Edits to a nanobody directed at a DUF4258 protein

The target is a DUF4258 domain-containing protein, or possibly one domain of it, from an unclassified Candidatus Micrarchaeota organism. The site considered here comprises several strands, their neighbouring loops and the N-terminal helix. The binder is a 118-residue nanobody, numbered sequentially along its chain, as is the target. All structures and binding changes are computed predictions, not measurements.

Target sequence: MSVELTNFVKILKSKERKIAYTKHAPKRAETRSMSLGIFESDIKNETPVAVVEQKCESLGERKFDVYYRQASGLYHRYVIVLNETIRLITLMRISKDLQKNLVRKR

Starting nanobody: QVQLVQSGGGLVQAGGSLRLSCAASVRTSGNIILGWYRQAPGKQRELVADIPVLLQAYYADSGKGRFTISRDNAKNTVYLQMNRLKPEDTAVYYCHALVFAERIPEAWGQGTQVTVSS

Folding the sequences together gives this model.
Amino acid sequence: MSVELTNFVKILKSKERKIAYTKHAPKRAETRSMSLGIFESDIKNETPVAVVEQKCESLGERKFDVYYRQASGLYHRYVIVLNETIRLITLMRISKDLQKNLVRKR
Amino acid sequence: QVQLVQSGGGLVQAGGSLRLSCAASVRTSGNIILGWYRQAPGKQRELVADIPVLLQAYYADSGKGRFTISRDNAKNTVYLQMNRLKPEDTAVYYCHALVFAERIPEAWGQGTQVTVSS
């Protein structure tokens, strides 16, 4: 059981937060052919399939890797920071084919 | 570091049933999607079904309505119940894990042959 997933869902339900972007997040989305609109829809309308909380040294902030299914075998990873807003740090597409291209075993 | 050990499989007549099992050696994260893929001769490996921890299972069209994936979190085991088997279901079936932790590590079971005779 992912305690982090359950905690994340509770935190998001606790209050409504505006979405914000780091300076470079829009460019990363463009470069990776990913939509910020899909990110916004995922955060607002979907439940993540996995959540991993990362260490965060800033007081009052919590940092998460959140994973949302897009299609069979295809996922988006969003790195976000939560405080009074949901701040997108970066995003990445995760697929079976992408993992093959990144595998060190070859 | 997830290791997957499969059991089940074999030869069955069309219309029959089989249950595949896969035990995961899980030490830490519950941020894992467990599932089943299959590969028939001359074809690419394809998703059959997977199941996240908190969400309902996802099924590929080929087995929808006939296959049921389930998960026993206490045993770290995933199951695939296959009913009303067809010769077209003949393939090597692989357990699969996607672990959402560091780098996106993928783990595969050893594979088991399922053969459905007409």

The first design combines F100N and E106N in the binder's CDR3. The starting nanobody has no reliable pose, so neither old residue has assignable contacts. Predicted affinity is reduced. The variant also lacks a reliable pose, leaving the decline unexplained.

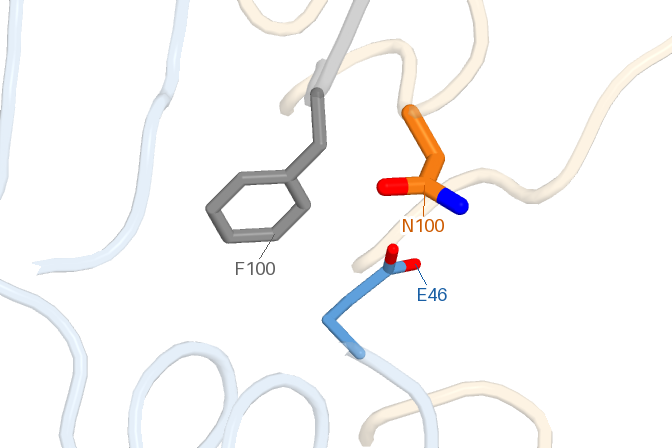
F100N near target E46, with the old binder overlaid on the new pose; close-ups show old side chains in gray, new ones in orange and target residues in blue. The close-ups each come from a single predicted structure, whose polar contacts are dashed; a bond that most other predictions lack is treated as absent in the text.

N31H alters CDR1 of the starting nanobody, where the asparagine likewise has no known partner. The modelled effect on target engagement is unfavourable. The pose remains uncertain and offers no explanation.

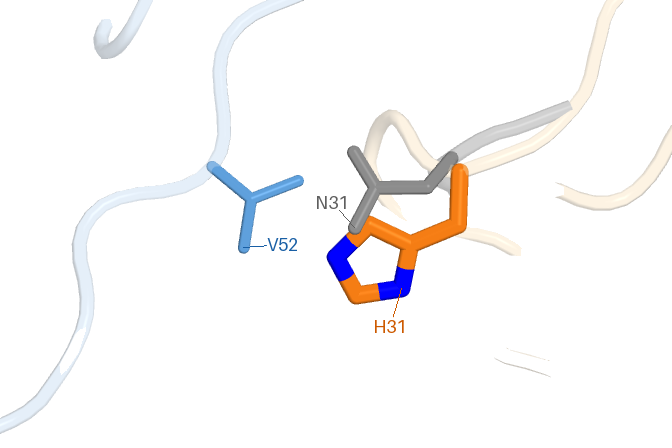
N31H near target V52, with the old binder overlaid on the new pose.

P52S and Y58T replace CDR2 residues whose contacts are also undefined. This binder is predicted to be stronger than the starting one and becomes the best design so far. A credible pose emerges, with S52 against the target's V49 and T58 hydrogen-bonded to its R69. Releasing proline's backbone constraint or shortening the tyrosine may help CDR2 settle, but the effects cannot be separated.

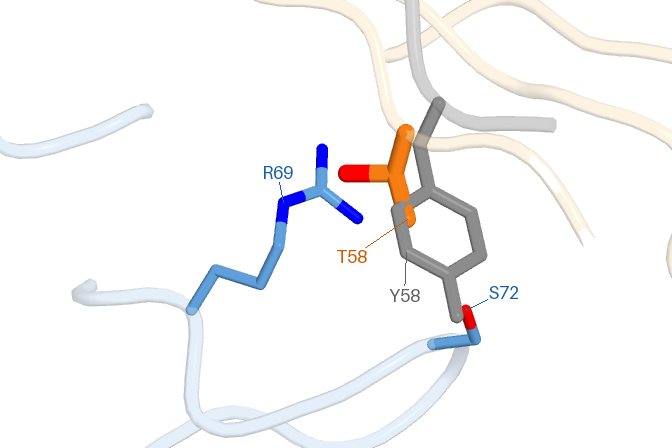
Y58T with target R69 and S72.

G30V and F100I come next. The binder's G30 has no persistent partner, whereas F100 now rests on the target's A50 and Y67. The predicted hold loosens greatly. No dependable pose survives, and either lost glycine flexibility or the missing aromatic ring could be responsible.

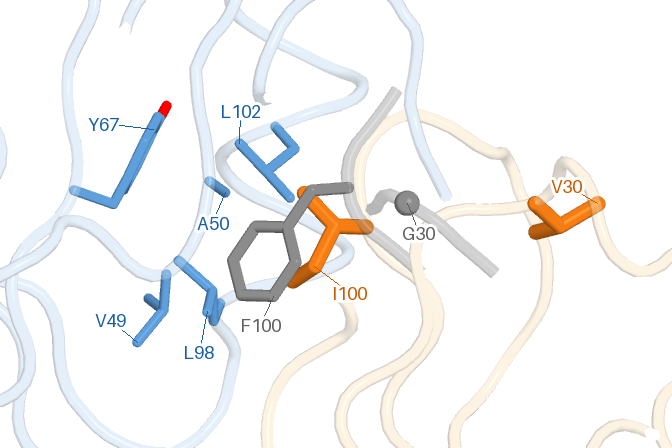
F100I and G30V with target V49, A50, Y67, L98 and L102.

T58H replaces the threonine that hydrogen-bonds to the target's R69. Computed affinity improves, and the edit is carried forward. The histidine lies against R69 and hydrogen-bonds to the target's S72, suggesting that a compact polar ring can offer both a packing face and a bonding partner here.

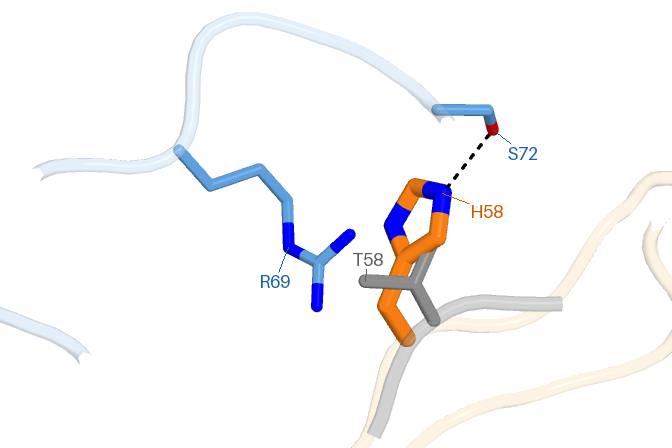
T58H with target R69 and S72.

N31R and F100L are tested together. The binder's N31 touches the target's A50 and hydrogen-bonds to the backbone of V51, while F100 sits among the target's V49, A50, Y67 and Y75. Predicted engagement falls far below that of the best design so far. The complex cannot be placed reliably; the long arginine, the ringless leucine or both may fit poorly.

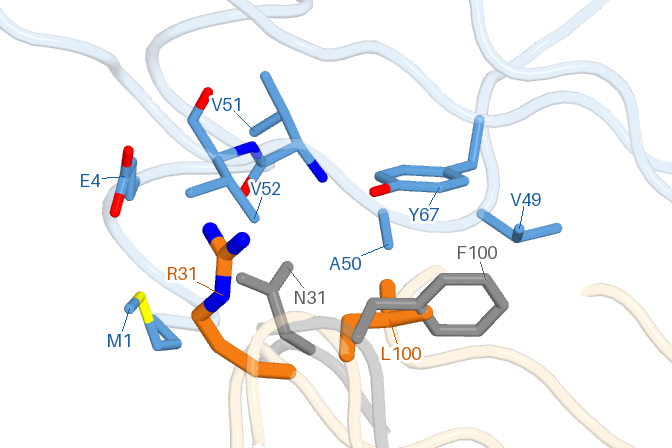
F100L and N31R overlaid on the earlier pose, with target M1, E4, V49, A50, V51, V52 and Y67.

N31M changes that asparagine alone, at its contact with the target's A50 and V51. The binder is predicted to be much weaker. Its pose again becomes uncertain, plausibly because methionine has no good substitute for the amide that bonds to the target backbone.

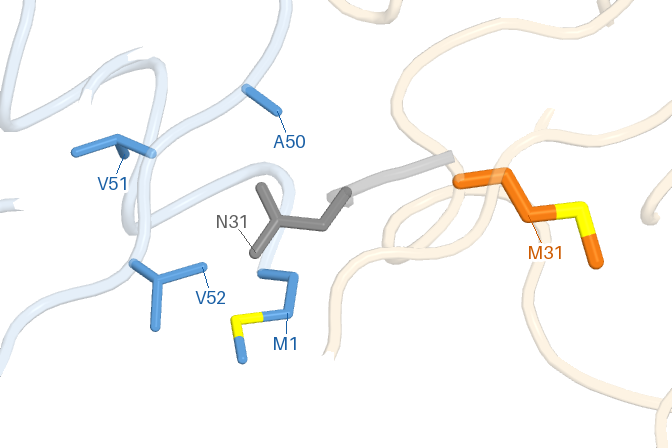
N31M overlaid on the earlier pose, with target M1, A50, V51 and V52.

H58E puts an acid in place of the histidine contacting the target's R69 and S72. The modelled hold loosens. Glutamate still touches R69, but forms neither a salt bridge with it nor the bond to S72. The pose shifts, bringing the binder's L54 onto the target's T6 and taking the binder's L47 off S72. Opposite charge alone seems a poor replacement for the ring.

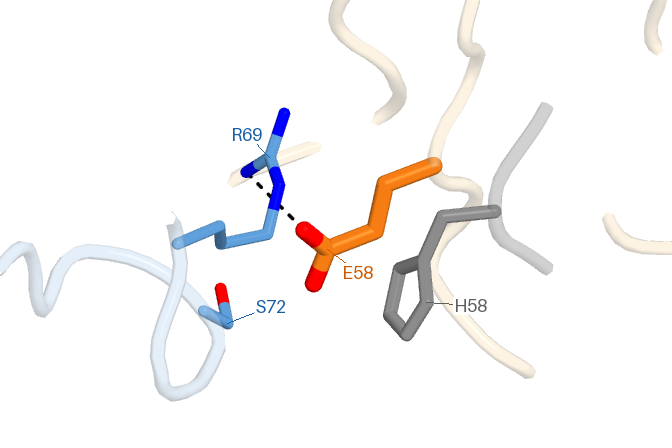
H58E with target R69 and S72.

I33V shortens a CDR1 side chain lying against the target's V49 and Y75. Predicted affinity rises, making this the best design so far. Valine keeps the V49 contact but no longer reaches Y75, and the binder's H58 loses its bond to the target's S72. These losses do not explain the gain, although a smaller side chain may relieve crowding.

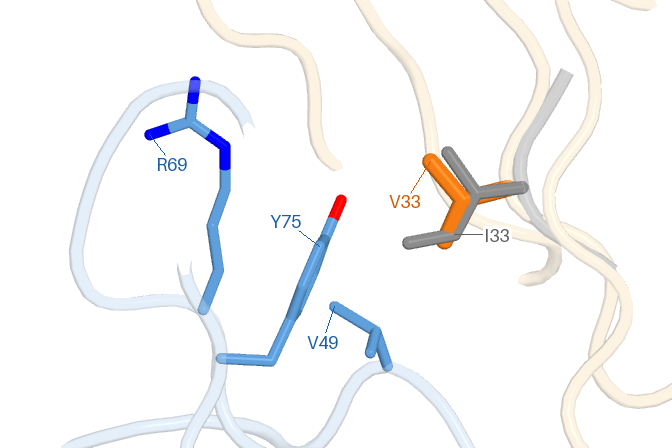
I33V with target V49, R69 and Y75.

S52D and H58Y alter the CDR2 residues resting on the target's V49 and R69, respectively. Computed engagement is greatly reduced. Both contacts persist, and the binder's E106 now meets the target's K96, so the contacts alone do not account for the drop. Burying a charge against valine or enlarging the ring beside arginine may be costly.

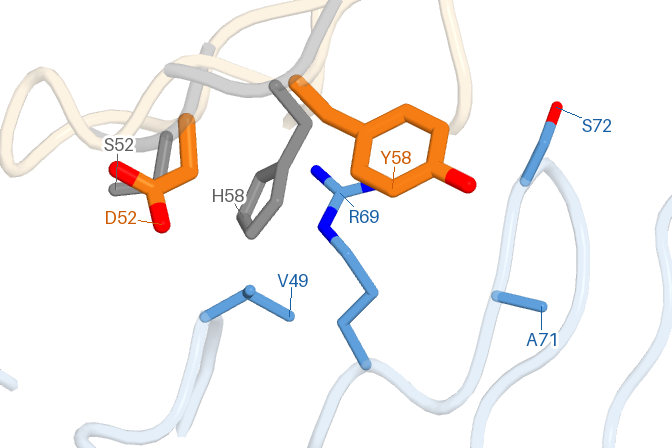
H58Y and S52D with target V49, R69, A71 and S72.

H58D and F100W change the histidine on the target's R69 and the phenylalanine on its V49, A50, Y67 and Y75. The result is expected to be a far weaker binder. No trustworthy pose remains. Tryptophan may be too bulky, but the accompanying aspartate prevents a firm attribution.

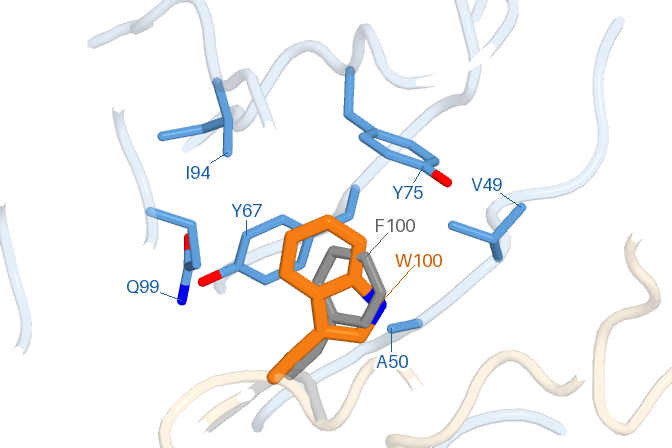
F100W with target V49, A50, Y67, Y75, I94 and Q99.

F100N, now on its own, places a small amide on that same patch of target aliphatic and aromatic residues. The predicted hold loosens sharply. In a shifted pose, N100 touches the target's V52 and Y67 and hydrogen-bonds to its D65 and Y67. The binder's I32 gains the target's A50 and Y67, and V33 trades V49 for Y75, while N31 loses both A50 and its bond to V51. The new polar contacts apparently cannot repay the lost hydrophobic packing.

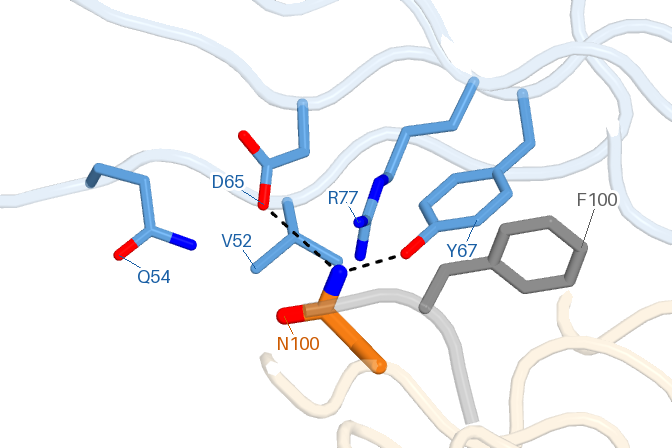
F100N with target V52, Q54, D65, Y67 and R77, with the old binder overlaid on the new pose.

F100R substitutes a long cation for the ring lying among the target's V49, A50, Y67 and Y75. Modelled affinity is greatly reduced. The binder has no dependable placement, consistent with a largely nonpolar patch that accommodates charge poorly.

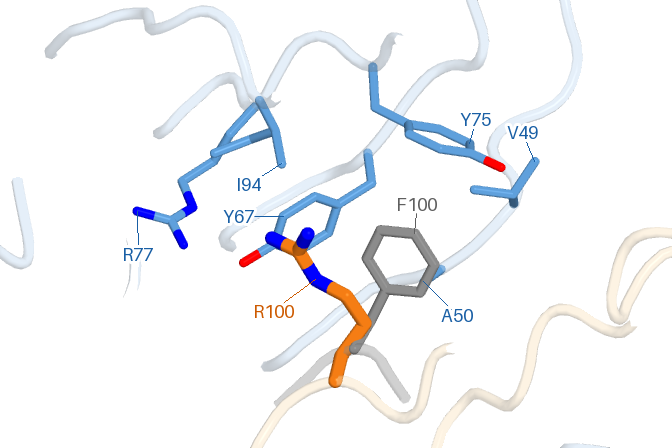
F100R overlaid on the earlier pose, with target V49, A50, Y67, Y75, R77 and I94.

F100I, without an accompanying edit, replaces the same ring with a branched hydrocarbon. Predicted engagement drops steeply. Isoleucine retains the target's A50, Y67 and Y75 but misses V49. Hydrophobicity therefore seems insufficient, and phenylalanine's reach and flat shape probably matter too.

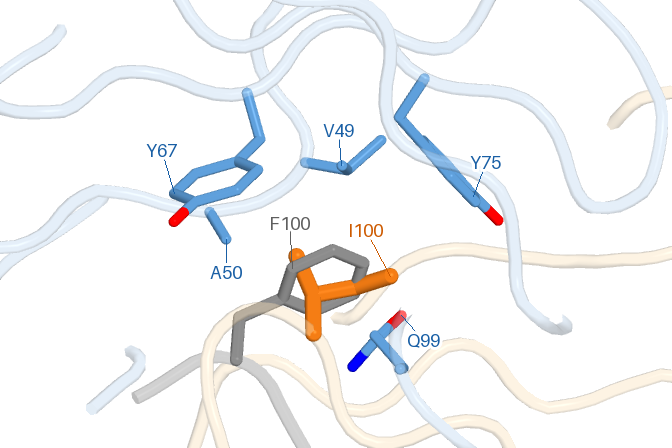
F100I with target V49, A50, Y67, Y75 and Q99.

I32T in CDR1 and R103T in CDR3 replace residues with no lasting target contact. This binder is predicted to be stronger than the best design so far, and both edits are kept. Neither threonine makes a persistent contact either, so the gain is unexplained and cannot be assigned to one edit.

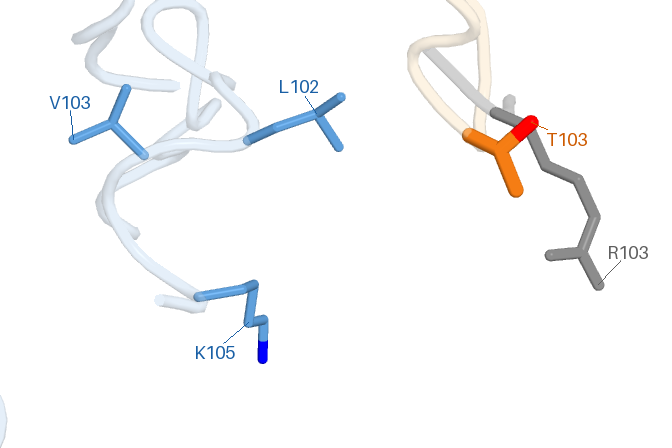
R103T with target L102, V103 and K105.

N31H is tried again in this background, where the asparagine touches the target's M1 and A50 and bonds to the V51 backbone. The modelled hold is essentially unchanged, and N31 stays. Histidine preserves the backbone bond, lies against the target's S2, L5, A50 and V51, and also hydrogen-bonds to S2. Keeping the backbone bond may explain why it is tolerated here, although the added contacts bring no clear benefit.

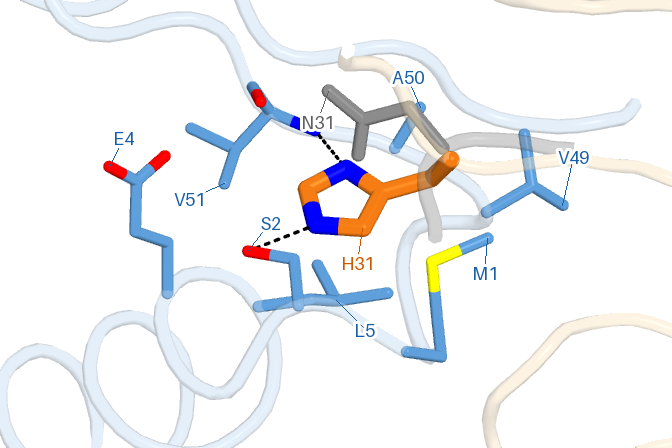
N31H with target M1, S2, E4, L5, V49, A50 and V51.

N31Y and S52T enlarge that asparagine and the serine beside the target's V49. Predicted affinity falls greatly. The pose becomes unreliable, perhaps because tyrosine cannot reproduce the backbone bond or because threonine's extra methyl crowds V49.

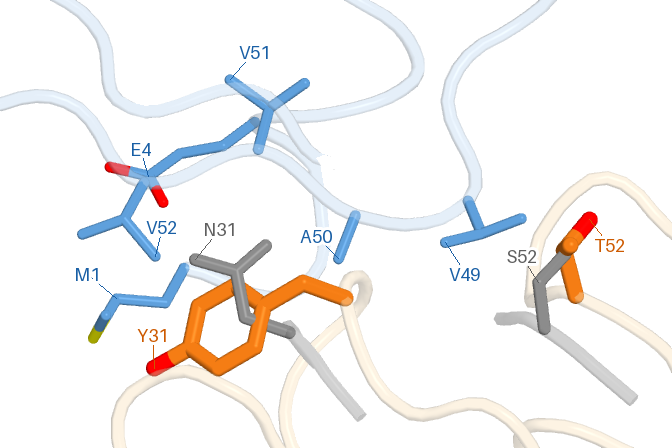
N31Y and S52T with target M1, E4, V49, A50, V51 and V52.

The best design overall carries I32T, I33V, P52S, Y58H and R103T. It has a confidently modelled interface and is predicted to bind far better than the starting nanobody.

Final nanobody: QVQLVQSGGGLVQAGGSLRLSCAASVRTSGNTVLGWYRQAPGKQRELVADISVLLQAHYADSGKGRFTISRDNAKNTVYLQMNRLKPEDTAVYYCHALVFAETIPEAWGQGTQVTVSS

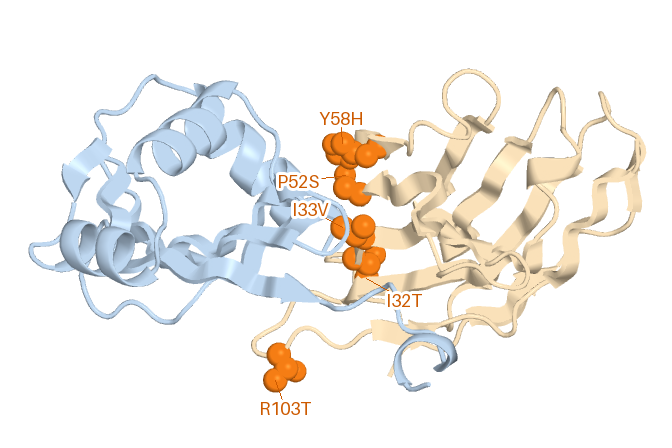
The final complex, with the target in pale blue, the binder in pale orange and side chains differing from the start as orange spheres.

Against this target, the predictions favour phenylalanine at binder position 100, covering the target's V49, A50, Y67 and Y75, and a compact hydrogen-bonding residue at 31, facing the backbone of the target's V51. Asparagine serves there, and histidine is comparable in the improved background. Small residues suit the surroundings of the target's V49, with valine at binder position 33 and serine at 52, though serine was never tested alone. Histidine is preferred at 58, against the target's R69, even without its bond to S72.

Untested positions complete the modelled interface. The binder's D50 forms a salt bridge with the target's R69, and its V53 and L54 meet the N-terminal helix. The binder's L98 and I104 cover the target's Y67, Y75, I94 and K96 between them, while binder Y37, H96 and W108 surround the target's L98.

The predictions disfavour polar, charged or branched aliphatic replacements at binder position 100, methionine at 31 and glutamate at 58. Arginine or tyrosine at 31, aspartate or threonine at 52, aspartate or tyrosine at 58, and leucine or tryptophan at 100 are also suspect, but on the weaker evidence of combined edits.